Q: The target is a DUF465 domain-containing protein from Bordetella: MNPMHDLYVDLRRTDLLIAESRHQLECQYRLIARLRLQRGLAWREKLRARGMEKRLAALCAHRDDIIRQVAAASPSARNQPT

The starting binder is an antibody Fv, numbered sequentially along each chain: VH: QVQLQESGPGLVKPSETLSLTCTVSGFTEGYVLDHWVRQAPGKGLEWLGVINQGGATEYNTPFTSRLTISVDTSKNQFSLKLSSVTAADTAVYYCARTDENDDVHWGQGTLVTVSS VL: EIVLTQSPDFQSVTPKEKVTITCRASQSVGKRLHWYQQKPDQSPKLLIKHASTLASGIPSRFSGSGSGTDFTLTINSLEAEDAATYYCQQDGYSPPTFGQGTKLEIK

Here is the predicted structure of the unmutated complex.
């Protein structure tokens, strides 16, 4: 069992989810923009976009936490002088 | 098949907080919208608010100071809290889910009575 | 807030006849108008979404039409099981709102 391996697996998975979430959000913004050009109603679409933004922010925060854990477990960090 | 079921106390004292949970069983693909709707006895339907999986909410204007809707995606649940209740809040409360095809799935409803 | 006004409030109809229920919005909601059926002591059931699209599992005797402010629900060849209260609902603007309902009885 290797804690660094588990962190890097989780990081890779999280990066894939971030990329997917960014793509979905970009598609949602294009839909909203298209509806505005057609003077269409977009209330529900904007609500979905707000949910996608919150999910993306949570994934990014999780990624930042993984990065902090990797830095704390790094051989250079363990060897740092006090 | 997606199924929704409301749960919570059927009797609430005035000035207290009404609290309900909707448990969703079955799989719903994509981003959904989860709603609370109520119906006073012999009256029409009144939309209370909505939450999505990301936790973004929108509330009907009269309820913005009293209503909280929350989601627990790990339990496939969403919840309603309505504070400072009066007899006017007596109603059948429904949870509902709008799926990605814009079909809507309703719970069976639960009567909540506000009485001393 | 968008007010939806249904007509009639109540209708008593013979089986096999055609039934028409109307819904008028206080301002345009485009196609963001939906129809629900509610039987006594039951939850609402979605019949028509987006003014004219039949919801999953709904019989083809139900149909909807309209756009903007004027909408119609039609039941072709009424069946005994169609006795219910019918609601229109808009979600083009927040908050979503419901019509006052149309109670349909079978003679």
């Amino acid at each position: 069992m290797n804690p660094m391996h588990d962190l890097y697996v989780d990081l890779r998975r999280t990066d894939l989810l971030i990329a997917e979430s960014r793509h979905q959000l970009e598609c949602q913004y294009r839909l909203i923009a298209r509806l505005r050009l057609q003077r269409g109603l977009a209330w529900r679409e904007k609500l979905r976009a707000r949910g996608m933004e919150k999910r993306l922010a949570a994934l990014c925060a999780h990624r930042d936490d993984i990065i902090r854990q990797v830095a704390a477990a790094s051989p250079s960090a363990r060897n740092q002088p006090t | 098949q997606v199924q929704l079921q409301e749960s919570g106390p059927g009797l609430v004292k005035p000035s207290e907080t009404l609290s309900l949970t909707c448990t969703v069983s079955g799989f719903t693909e994509g981003y959904v919208l989860d709603h609370w709707v109520r119906q006073a006895p012999g009256k029409g339907l009144e939309w209370l608010g909505v939450i999505n999986q990301g936790g973004a909410t929108e509330y009907n204007t009269p309820f913005t100071s009293r209503l909280t809707i929350s989601v627990d995606t790990s339990k496939n649940q969403f919840s309603l809290k309505l504070s400072s209740v009066t007899a006017a809040d007596t109603a059948v409360y429904y949870c509902a889910r709008t799926d990605e095809n814009d079909d809507v799935h309703w719970g069976q409803g639960t009567l909540v009575t506000v009485s001393s | 807030e968008i007010v939806l006004t249904q007509s009639p409030d109540f209708q008593s109809v013979t089986p096999k006849e055609k039934v028409t229920i109307t819904c008028r919005a206080s301002q345009s909601v485009g196609k963001r108008l939906h129809w629900y059926q509610q039987k006594p002591d039951q939850s609402p059931k979605l019949l028509i979404k987006h003014a004219s699209t039949l919801a999953s599992g709904i019989p083809s005797r139900f149909s909807g039409s309209g756009s903007g402010t004027d909408f119609t629900l039609t039941i072709n060849s009424l069946e005994a099981e169609d006795a219910a209260t019918y609601y229109c609902q808009q979600d083009g603007y927040s908050p979503p709102t419901f019509g006052q309902g149309t109670k349909l009885e079978i003679k």

A: Every structure and every effect on binding here is a computed prediction, not a measurement.

Q: Heavy Gly55, in CDR-H2, only grazes target Lys54. What's the predicted binding outcome of G55D?

A: No meaningful shift. Asp55 forms a salt bridge with target Lys54, but the pairing may only repay the cost of taking both charges from water. The starting design remains the incumbent.

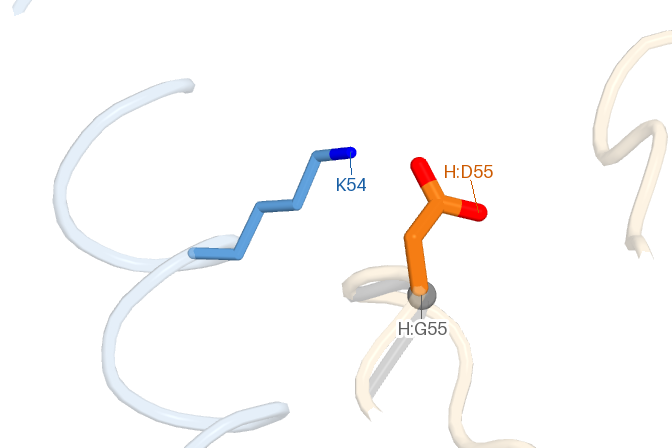
Heavy G55D is shown beside target Lys54, with the old residue in gray, the new one in orange and the target in blue. Dashes in these pictures mark polar contacts in a single prediction; only those that persist from model to model count as bonds in the text.

Q: Heavy Val50, also in CDR-H2, rests against target Leu47. Is V50F expected to increase affinity?

A: No, a decrease is expected, so valine stays. The variant has no reliable pose from which to read contacts, but a phenyl ring may be too bulky for the space beside that leucine.

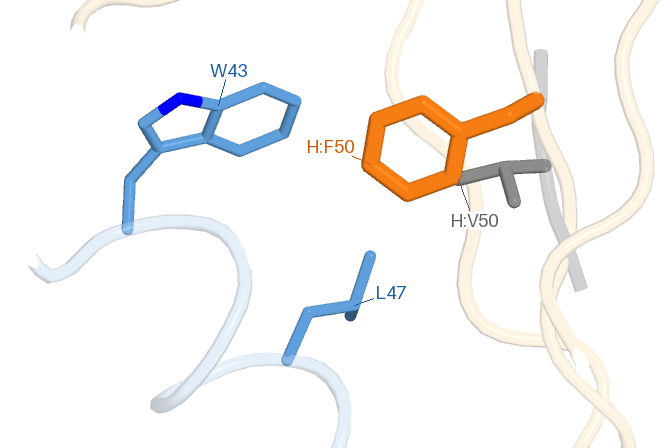
Heavy V50F is shown with target Trp43 and Leu47.

Q: Heavy Asn52, in the same loop, hydrogen-bonds to the backbone of target Leu47. Is the N52F variant predicted to be a stronger or weaker binder than the incumbent?

A: Weaker, and it is dropped. Its placement is uncertain, but phenylalanine's side chain cannot make that hydrogen bond, which is a likely cost.

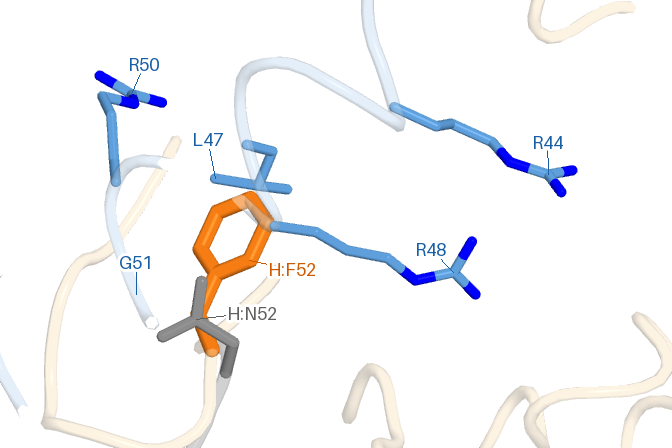
Heavy N52F is overlaid on the earlier pose near target Leu47, Arg48 and Gly51.

Q: Light Ser94, in CDR-L3, lies against target Trp43. Will S94G let the modelled binder engage the target more strongly?

A: No, less strongly, so serine is retained. No clear binding geometry emerges. Glycine leaves no side chain to meet the indole ring and may also loosen the loop.

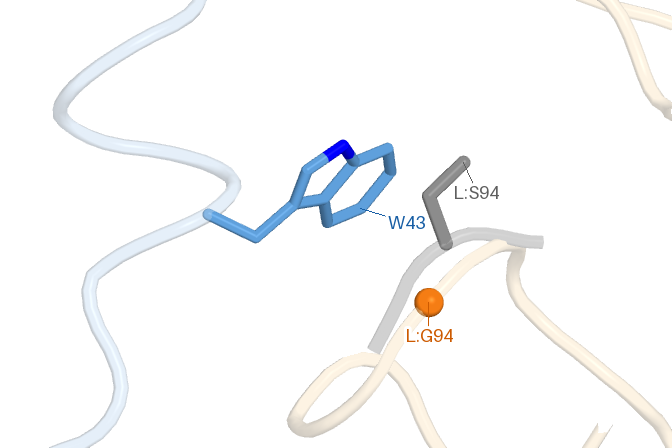
Light S94G is overlaid on the earlier pose beside target Trp43.

Q: Heavy Glu58, in CDR-H2, touches target Trp43 and forms a salt bridge with target Arg50. What's the predicted outcome of E58P together with heavy N52E, which replaces the asparagine bonded to target Leu47?

A: A reduction in binding, with no dependable pose, and neither mutation is kept. Proline removes the charge that pairs with the arginine, and glutamate cannot donate a hydrogen bond as asparagine does. Either or both could be responsible.

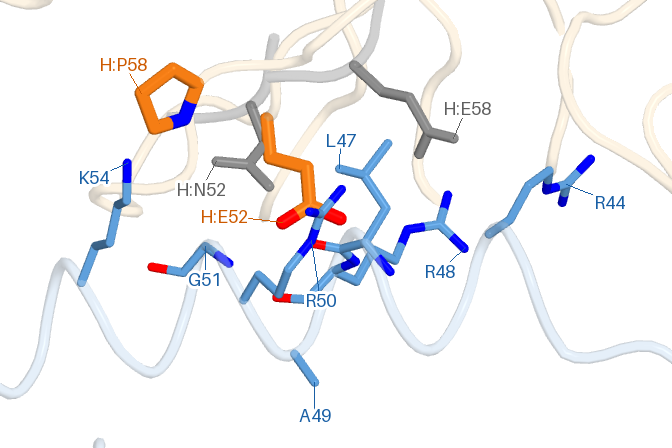
Heavy N52E and E58P are overlaid on the earlier pose near target Leu47, Arg50 and Gly51.

Q: Is heavy N52Y, which puts tyrosine at that same contact with the backbone of target Leu47, expected to increase affinity?

A: No, a decrease is expected, and the incumbent stands. The new contacts are unresolved. Tyrosine can donate a hydrogen bond, but its hydroxyl sits much farther out, so the position probably favors the short reach of asparagine's amide.

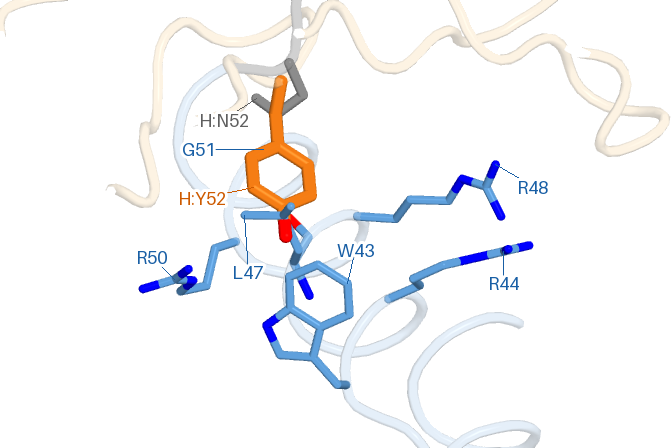
Heavy N52Y is overlaid on the earlier pose near target Trp43, Leu47 and Arg48.

Q: Heavy Val50 contacts target Leu47, and light Tyr93, in CDR-L3, leans on Leu41 in a target loop. Is a variant with heavy V50Y and light Y93F predicted to be stronger or weaker than the incumbent?

A: Weaker, and both mutations are left behind. The binder cannot be placed with confidence. Crowding by a ring at heavy position 50 would agree with V50F, but the effect of losing the hydroxyl of light Tyr93 cannot be separated out.

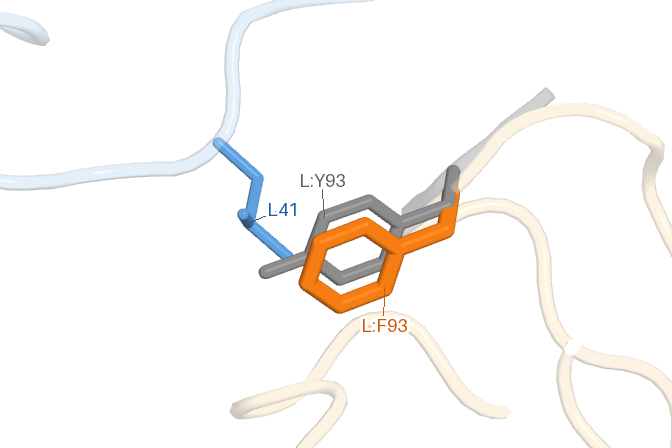
Light Y93F is overlaid on the earlier pose beside target Leu41.

Q: Heavy Tyr31, in CDR-H1, sits against target Met52 and Arg55. Light Arg32, in CDR-L1, hydrogen-bonds to the backbone of target Leu41 and pairs with target Glu45, while lying near the like charge of target Arg44. Will heavy Y31G with light R32E let the modelled binder engage more strongly?

A: No, less strongly, so neither is adopted. There is no trustworthy pose. Glycine gives up the aromatic packing, and glutamate may trade repulsion from target Arg44 for repulsion from target Glu45. The share of each is unknown.

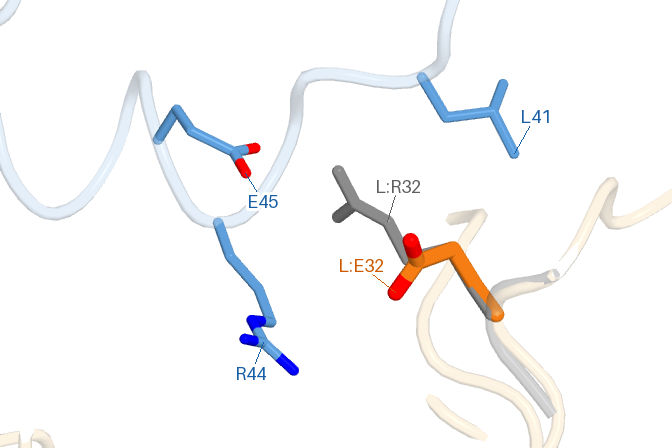
Light R32E is overlaid on the earlier pose with target Leu41, Arg44 and Glu45.

Q: Heavy Gly54, in CDR-H2, just brushes target Lys54, and light Ser94 meets target Trp43. What's the predicted binding outcome of heavy G54D with light S94P?

A: An improvement, and this variant becomes the incumbent. Heavy Asp54 settles against target Gly51 and Arg55, while light Pro94 keeps the tryptophan contact. Elsewhere, heavy Tyr31 shifts from target Met52 and Arg55 to Arg48, light Arg32 gains packing against target Arg44, and heavy Asp102, in CDR-H3, loses its salt bridge with target Arg48. Aspartate may suit this basic stretch of helix and proline may steady CDR-L3, but neither can be credited alone.

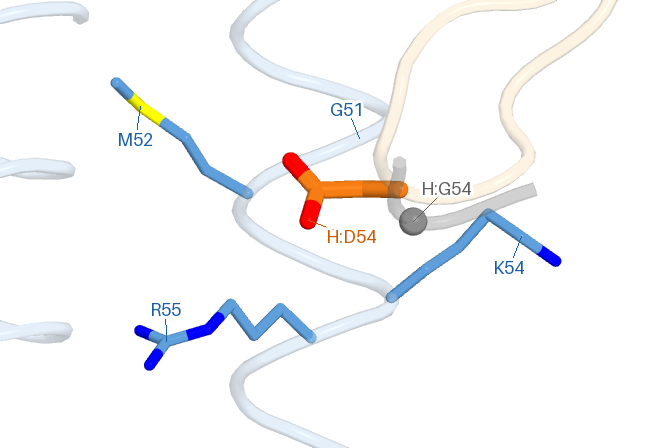
Heavy G54D is shown with target Gly51, Met52, Lys54 and Arg55.

Q: Heavy Ala56, in CDR-H2, nestles against target Arg50. Is A56G expected to increase affinity?

A: No, a large decrease is expected, and alanine stays. The variant finds no convincing pose. Removing the methyl group probably costs a close contact, and a second glycine next to heavy Gly55 may make the loop too flexible.

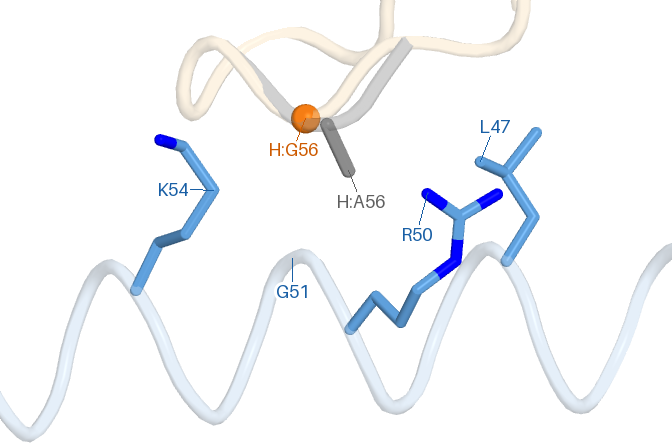
Heavy A56G is overlaid on the earlier pose near target Leu47, Arg50 and Lys54.

Q: Light Asp91, in CDR-L3, makes a salt bridge with target Arg44. Is the D91T variant predicted to be stronger or weaker than the incumbent?

A: Far weaker, so aspartate is kept. The bound arrangement is unclear, but neutral threonine cannot replace the salt bridge, which suggests that this charge pair anchors the interface.

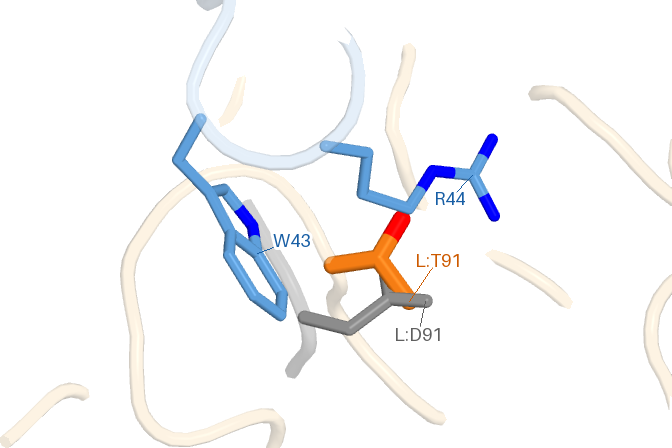
Light D91T is shown with target Trp43 and Arg44.

Q: Heavy Gln53, in CDR-H2, has no consistent contact with the target. Will Q53P let the modelled binder engage more strongly?

A: Yes, more strongly, and Q53P joins the incumbent. Proline makes no lasting contact either, so contacts do not explain the gain. It may hold the loop in a shape that suits its neighbors.

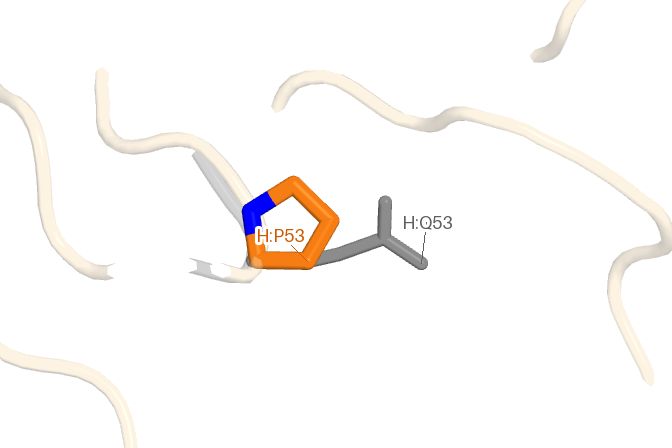
Heavy Q53P is shown with no target residue near enough to draw.

Q: Heavy Leu33, in CDR-H1, only skims target Arg44 and Leu47 in the incumbent. What's the predicted binding outcome of L33E?

A: An improvement, and it is carried forward. Heavy Glu33 forms a salt bridge with target Arg44. Heavy Val50 also regains its packing against target Leu47, and light Arg32 recovers its salt bridge with target Glu45 while ceasing to pack against Arg44. The likely benefit is that a marginal hydrophobic contact becomes a charge pair.

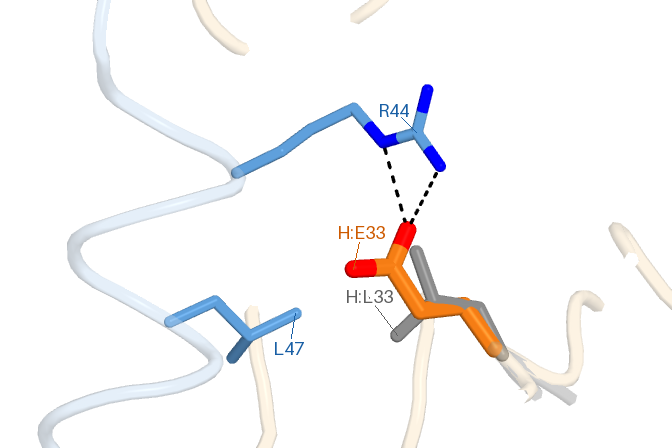
Heavy L33E is shown with target Arg44 and Leu47.

Q: Heavy Glu58 still touches target Trp43 and pairs with target Arg50. Is E58W expected to increase affinity?

A: No, a decrease is expected, so glutamate remains. Heavy Trp58 keeps the contact with target Trp43 but loses the salt bridge. Charge seems to matter more here than added aromatic surface, which also fits the variant containing E58P.

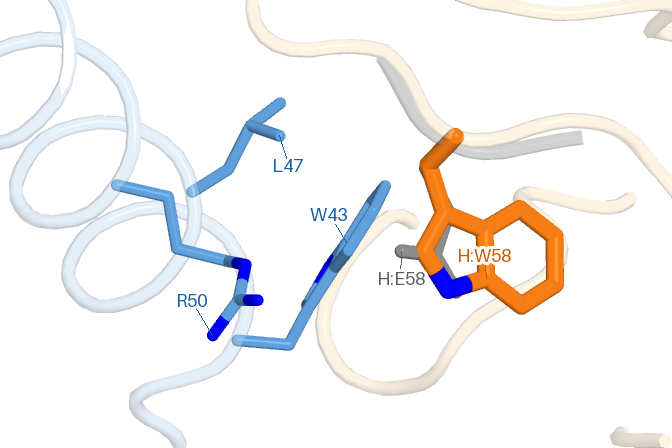
Heavy E58W is shown with target Trp43, Leu47 and Arg50.

Q: Light Pro94 rests on target Trp43. Is the P94T variant predicted to be stronger or weaker than the incumbent?

A: Neither, about on par with it, and proline stays. Threonine lies against the same tryptophan. Taken with S94G, this suggests that having a small side chain there matters more than proline's rigidity.

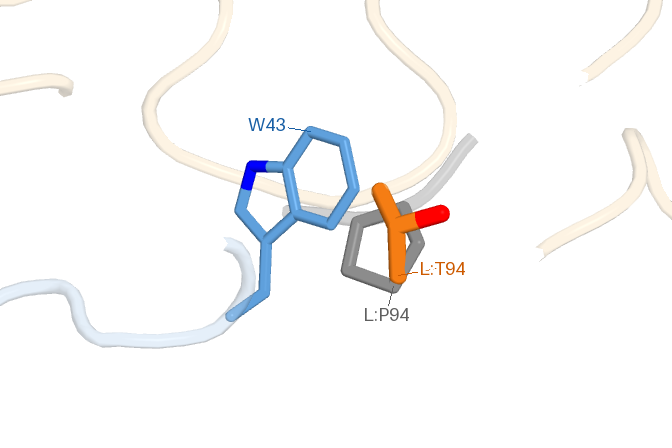
Light P94T is shown beside target Trp43.

Q: Which design comes out best overall?

A: The one carrying heavy L33E, Q53P and G54D with light S94P. It is predicted to bind far better than the start, although confidence in its modelled interface is only moderate. Its sequence is: VH: QVQLQESGPGLVKPSETLSLTCTVSGFTEGYVEDHWVRQAPGKGLEWLGVINPDGATEYNTPFTSRLTISVDTSKNQFSLKLSSVTAADTAVYYCARTDENDDVHWGQGTLVTVSS VL: EIVLTQSPDFQSVTPKEKVTITCRASQSVGKRLHWYQQKPDQSPKLLIKHASTLASGIPSRFSGSGSGTDFTLTINSLEAEDAATYYCQQDGYPPPTFGQGTKLEIK

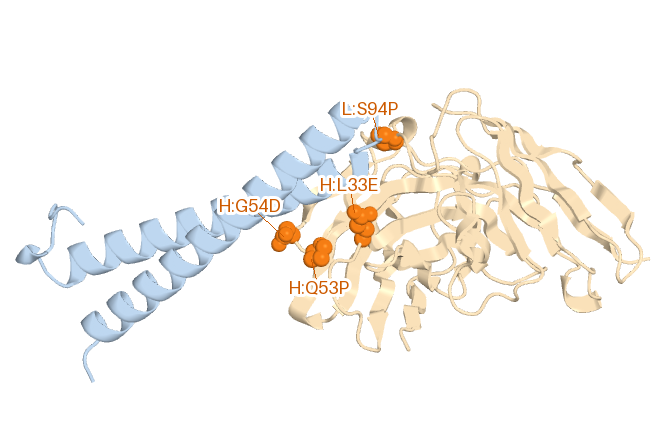
The whole final complex is shown with the target in pale blue, the binder in pale orange and the side chains that differ from the start as orange spheres.

Q: What does this target want from a binder?

A: The predictions favor acidic side chains placed against the arginines of its helical face. Heavy Glu33, heavy Asp102 and light Asp91 converge on target Arg44, while heavy Glu58 pairs with target Arg50. Placement matters, since a bridge from heavy position 55 to target Lys54 brings no clear gain.

Around those pairs, they favor compact residues: heavy Val50 against target Leu47, heavy Asn52 bonded to that leucine's backbone, heavy Ala56 against target Arg50, and proline or threonine at light position 94, alongside light Pro96, against target Trp43. Proline is favored at heavy position 53, perhaps for loop shape, while heavy Asp54 is supported only as part of a pair of mutations.

The predictions argue against aromatic rings at heavy positions 50 and 52, glycine at heavy 56 or light 94, and giving up the acids at light 91 or heavy 58.